Client: What is the target?

Consultant: It is a DUF7574 domain-containing protein from Rhodococcus, possibly just one domain of it.

Client: These are the starting sequences.

Target: MNESKWKEAQESWTELFYAEDPEADYSFDDIVLFNKGEQYALFFDSGCSCSSPFEDNPGGDVYTKPQLLKLMSAWKGDRTEAVMKEWILENIHE

Binder, a 68-residue minibinder: NPLLAELDAPDLPVPMILRRLRRRVIRERGASLRDLEEVEVAARRRFPSPKDQERLENAFRRLRRIVQ

Where is the site?

Consultant: It spans strands, loops and helices of the target, with acidic residues such as Asp29, Asp45, Asp61 and Glu81 around a hydrophobic patch of Phe44, Leu71 and Trp75. The binder faces it with its second and fourth helices. All structures and outcomes here are computed predictions, untested by experiment.

Client: The first step makes Arg55→Leu, Asn58→Thr and Arg65→Leu in the binder's fourth helix. What happens?

Consultant: It comes out behind the starting design in the prediction. Arg55 and Arg65 form salt bridges with target Asp61 and Asp56, which leucine cannot do, while Asn58 only grazes the target. The variant cannot be placed reliably, perhaps because those charges are gone.

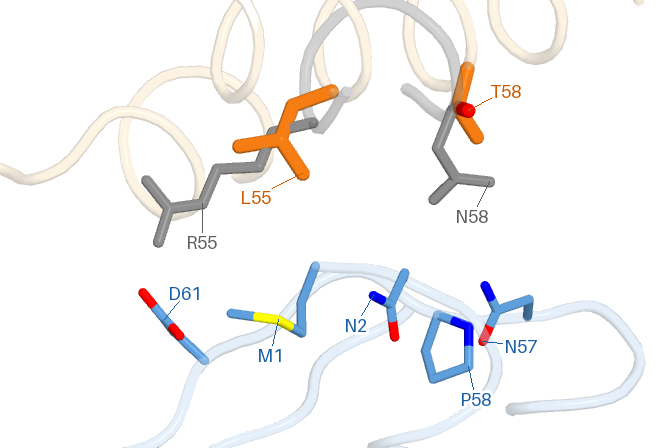
Arg55→Leu and Asn58→Thr near target Asn57, Pro58 and Asp61, with old side chains gray, new ones orange and target residues blue. In every panel, a dashed line is a polar contact in that particular model; some don't hold up in repeat predictions, and the text doesn't count them.

Client: What about Arg20→Lys with Lys51→Arg?

Consultant: The calculation strongly disfavors the pair. In the starting design, Arg20 pairs with target Glu81 and Lys51 brushes target Asp61. Both substitutions keep the positive charge, so the old contacts do not explain why the variant's position becomes uncertain.

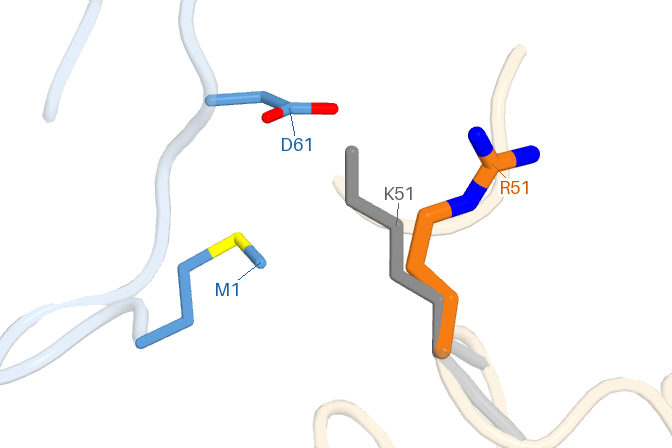
Lys51→Arg near target Met1 and Asp61, with the variant overlaid on the earlier pose.

Client: And Asp11→Trp with Arg62→Lys?

Consultant: That falls far behind in the prediction, with no dependable placement. Asp11, in a loop, hardly reaches target Ala74. Arg62 forms a salt bridge with target Asp45 and a hydrogen bond to the backbone of target Asn57. Lysine may struggle to serve both, or the bulky tryptophan may interfere.

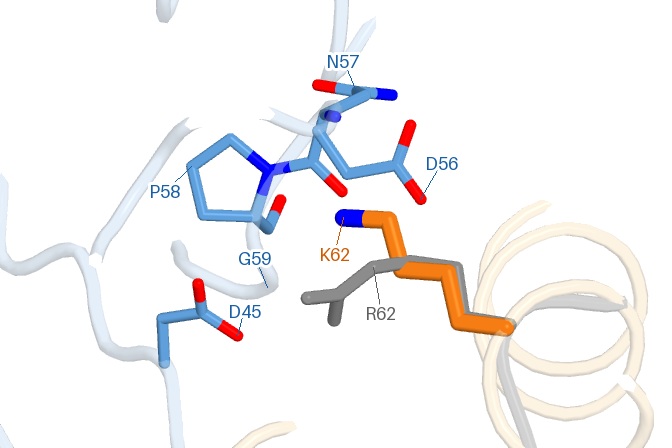
Arg62→Lys near target Asp45 and Asn57, with the variant overlaid on the earlier pose.

Client: How do Arg22→Asn, Glu54→Lys and Arg62→Glu fare?

Consultant: They are heavily disfavored by the calculation, so the starting design remains the current lead. Glu54 is peripheral, but both arginines pair with target Asp45. Removing one charge and reversing the other plausibly explains why no convincing complex emerges.

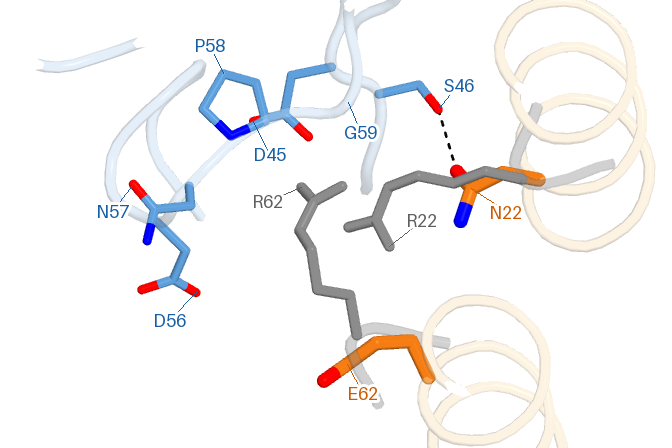
Arg62→Glu and Arg22→Asn near target Asp45, Ser46 and Asn57.

Client: What do Arg19→His and Val41→Ala do?

Consultant: They come out ahead in the prediction, giving a new current lead. In the second helix, Arg19 bridges target Asp29 and Glu81. The shorter histidine hydrogen-bonds to Asp29 and still rests against target Phe44, while binder Arg23 gains salt bridges to both acids. Relief of crowding between arginines may help, though position 41, away from the interface, could also contribute.

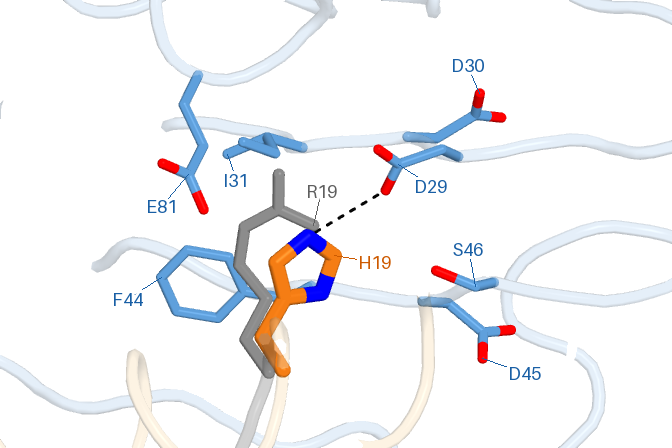
Arg19→His near target Asp29, Phe44 and Glu81.

Client: What about His19→Arg, Glu57→Gly and Asn58→Tyr?

Consultant: The calculation strongly disfavors them, and the binder's placement is unclear. The histidine that meets target Asp29 and Phe44 is gone, while binder Glu57 and Asn58 have little or no contact to lose. The starting design accommodates Arg19, so glycine loosening the fourth helix is another suspect.

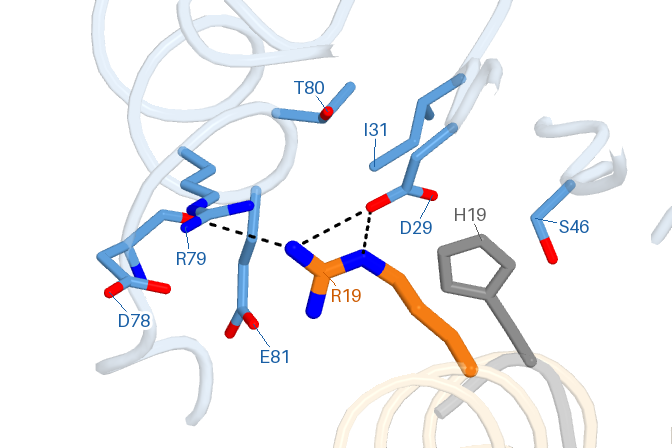
His19→Arg near target Asp29, Ile31 and Glu81.

Client: And Arg27→Glu, Glu54→Asn and Arg55→Ile?

Consultant: This step lands behind in the prediction. Glu27 gains a salt bridge to target Arg79, but gives up the arginine's bridges to target Asp21 and Asp29 and sits near Asp21's negative charge. Ile55 loses the pairing with target Asp61, and Asn54 stays clear of the target. The electrostatic trade looks poor overall.

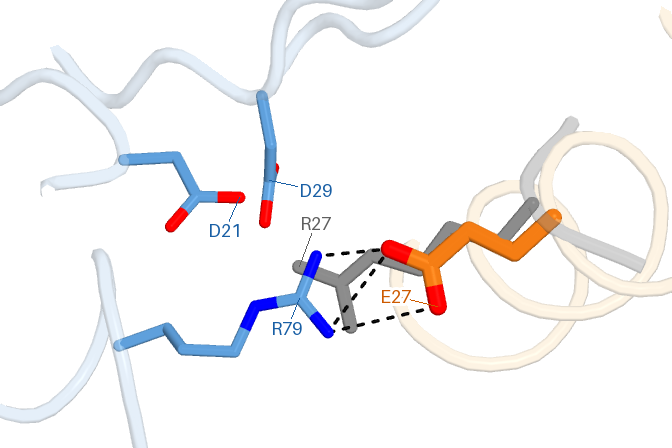
Arg27→Glu near target Asp21, Asp29 and Arg79.

Client: What does Arg20→Lys do alone?

Consultant: It is favored by the calculation and joins the current lead. Lysine keeps the salt bridge to target Glu81 and adds a hydrogen bond to the backbone of target Lys76, suggesting that its compact charged tip suits this loop. Binder Leu12 also reaches target Ala74, and binder Arg27 pairs with target Asp78.

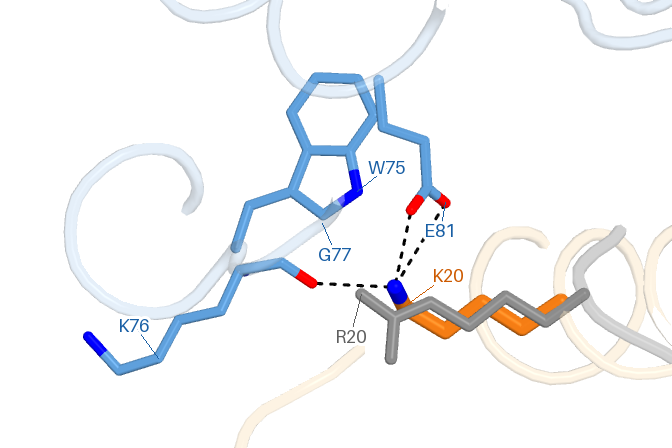
Arg20→Lys near target Lys76 and Glu81.

Client: How about Val14→Ala with Lys51→Arg?

Consultant: The pair comes out ahead in the prediction and is carried forward. The contacts hardly explain it: position 14 has no lasting contact either way, and Arg51 only skims target Asp61, where lysine now has a salt bridge. Alanine may simply suit the second helix better than valine. Both substitutions from the second step are now in the current lead, so context evidently matters.

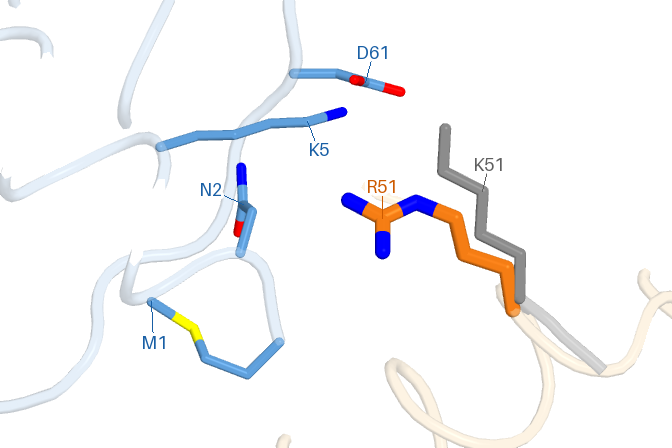
Lys51→Arg near target Met1, Asn2 and Asp61.

Client: What happens with Glu6→Leu, Pro15→Asp and Pro48→Arg?

Consultant: The prediction is essentially level, and the current lead stands. Positions 6 and 48 stay off the interface. Pro15 lies against target Gly60, whereas Asp15 meets target Phe44 and brings its charge near target Asp61. A new salt bridge from binder Arg62 to target Asp56 may offset that repulsion.

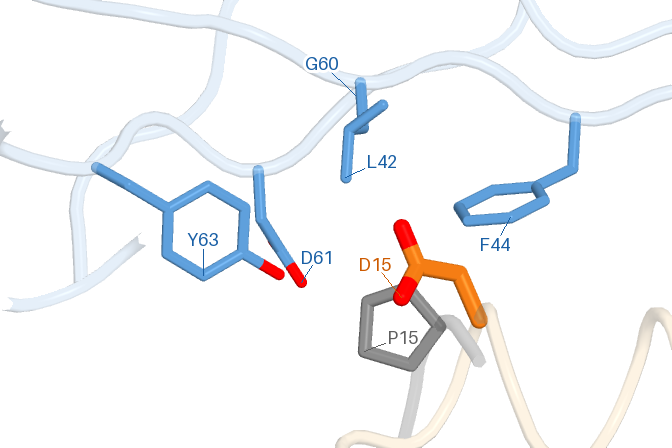
Pro15→Asp near target Phe44, Gly60 and Asp61.

Client: And Lys20→Arg, Ile26→Ala and Asn58→Tyr?

Consultant: They come out far behind in the prediction. Arg20 retains lysine's contacts, and Tyr58 gains hydrogen bonds to target Asp45 and the backbone of target Glu55. However, Ala26 touches target Gly47 without covering Ser46 as isoleucine does, and binder Leu12 and Pro15 lose contacts. Poorer packing may outweigh the new bonds.

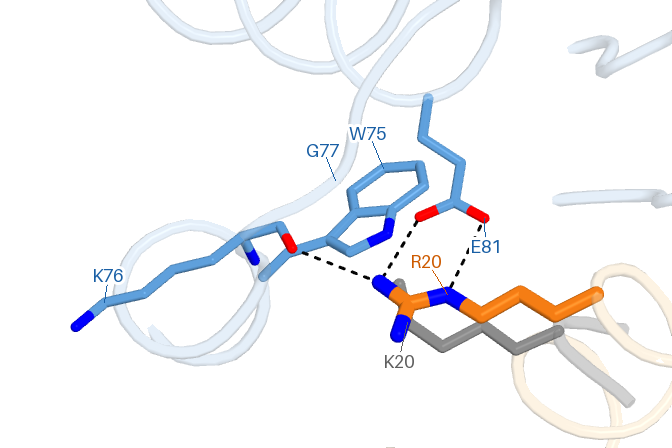
Lys20→Arg near target Lys76 and Glu81.

Client: What about Pro15→Asp with Ala31→Val?

Consultant: The calculation disfavors this step. Asp15 keeps proline's contact with target Gly60 but again approaches the acidic Asp61. Position 31, in a binder loop, stays away from the target. Repulsion is plausible, but an earlier variant with Asp15 holds level, so the valine may matter too.

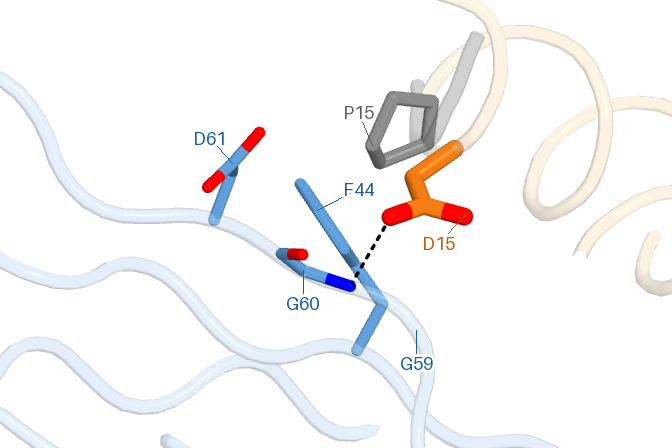
Pro15→Asp near target Gly60 and Asp61.

Client: How do Met16→Phe, Val39→Ala and Leu56→Ile fare?

Consultant: Ahead in the prediction, and all three enter the current lead. Met16 nestles against target Phe44, Leu71 and Trp75. Phenylalanine keeps those neighbors and also reaches target Leu42, Tyr63 and Met72, so its broad ring probably fills the hydrophobic patch better. The other substitutions lie off the interface, but their share cannot be separated.

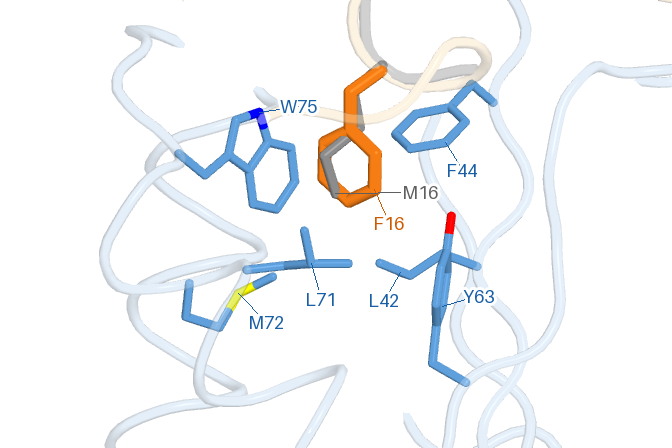
Met16→Phe among target Leu42, Phe44, Tyr63, Leu71, Met72 and Trp75.

Client: And Arg51→Lys alone?

Consultant: The calculation shows no real preference, so arginine stays. In the current lead, Arg51 pairs with target Asp61, while lysine sits near the positive target Lys5 instead. That bridge appears dispensable.

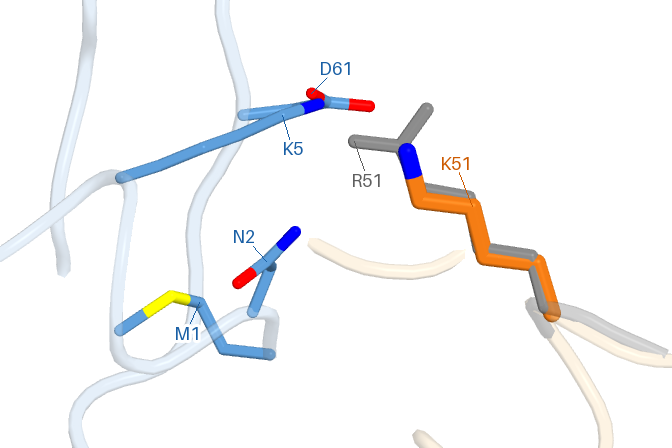
Arg51→Lys near target Lys5 and Asp61.

Client: What does Pro13→Val do?

Consultant: It roughly ties in the prediction, and proline is kept. Both residues lean on target Leu71 from a binder loop. Valine adds target Tyr63, while binder Arg23 loses packing against target Asp29. Either small nonpolar side chain seems adequate.

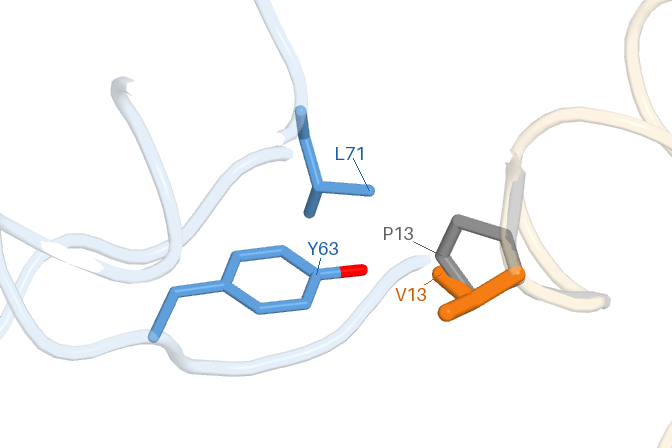
Pro13→Val near target Tyr63 and Leu71.

Client: What about His19→Arg with Arg22→Leu?

Consultant: These are strongly disfavored by the calculation. The binder shifts, and Arg19 meets target Tyr18, Glu20 and Asp30 in place of histidine's partners Asp29, Phe44 and Asp45. Leu22 loses the salt bridge to target Asp45 and the hydrogen bond to target Ser46's backbone. Those polar links may hold the helix in position.

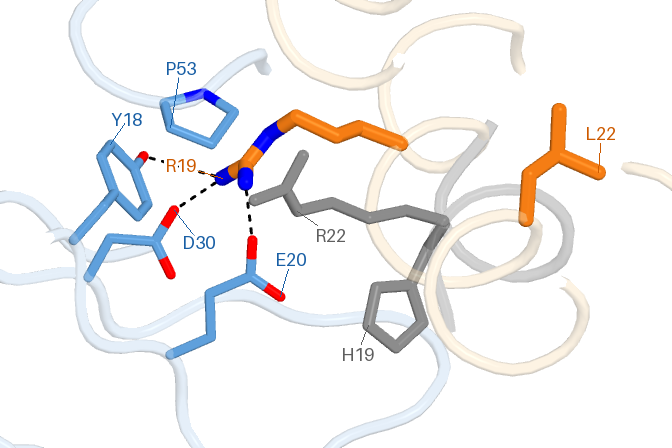
His19→Arg and Arg22→Leu with target Tyr18, Glu20 and Asp30, the old binder overlaid on the new pose.

Client: And His19→Asn with Lys20→Pro?

Consultant: The prediction puts them far behind, without a trustworthy arrangement. Asparagine lacks the ring that rests on target Phe44. Proline cannot replace lysine's bonds to target Glu81 and Lys76, and probably distorts the second helix.

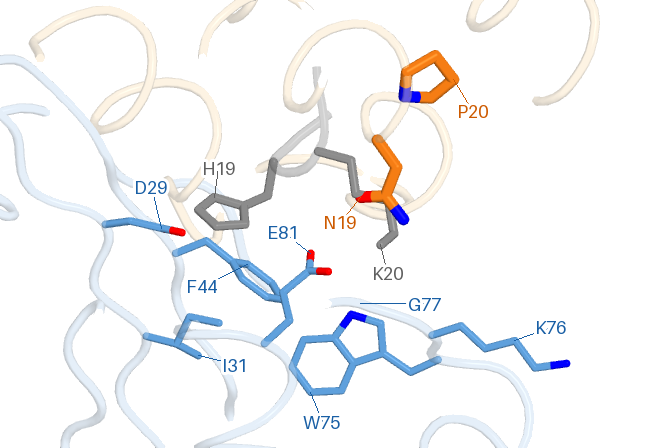
His19→Asn and Lys20→Pro near target Asp29, Phe44 and Glu81, with the variant overlaid on the earlier pose.

Client: How about Lys20→Ile with Arg62→Asn?

Consultant: The calculation disfavors them by a wide margin. Ile20 only grazes target Glu81 and loses the bond to target Lys76, while Asn62 gives up salt bridges to target Asp45 and Asp56. Binder Arg22 and Arg23 lose salt bridges too, suggesting that these charged contacts support one another.

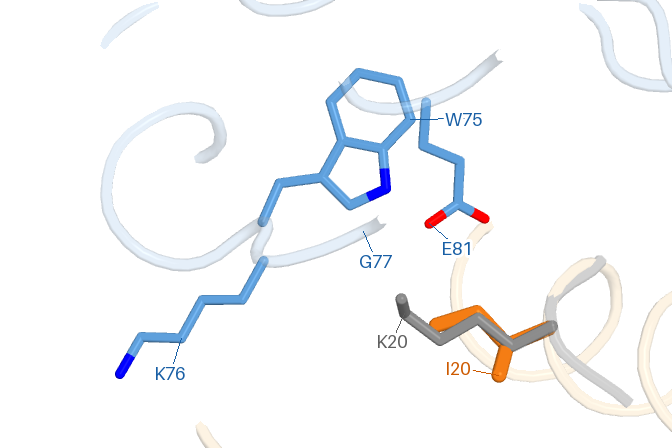
Lys20→Ile near target Lys76 and Glu81.

Client: Which design is best overall?

Consultant: The current lead from the thirteenth step, which comes out far ahead of the start and has a confidently predicted interface. It carries Val14→Ala, Met16→Phe, Arg19→His, Arg20→Lys, Val39→Ala, Val41→Ala, Lys51→Arg and Leu56→Ile.

Its sequence: NPLLAELDAPDLPAPFILHKLRRRVIRERGASLRDLEEAEAAARRRFPSPRDQERIENAFRRLRRIVQ

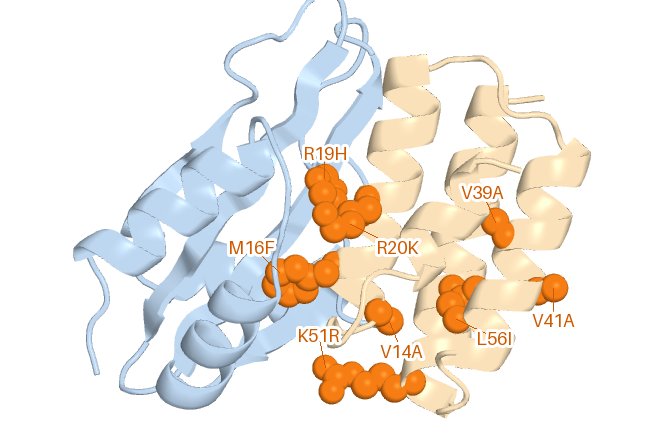
The final complex, with the target pale blue, the binder pale orange and side chains that differ from the start as orange spheres.

Client: So what does this target want from a binder?

Consultant: The predictions favor a hydrophobic anchor surrounded by positive charge. Binder position 16 suits a large nonpolar residue such as phenylalanine, set against target Phe44, Leu71 and Trp75. His19 offers a compact hydrogen-bonding ring for target Asp29, Lys20 serves target Glu81 and the Lys76 backbone, and Ile26 covers target Ser46 and Gly47. Arginines at binder positions 22 and 62 meet target Asp45, those at 23 and 27 meet Asp78, and those at 55 and 65 meet Asp61 and Asp56. Positions 13 and 51 tolerate conservative substitutions.

The predictions argue against neutralizing or reversing the charges at 20, 22, 27, 55 and 62, returning arginine to 19, or putting proline or glycine within the contacting helices, and they give no support for an acid at 15. Most of that evidence comes from combined substitutions, with only Lys20 favored in isolation.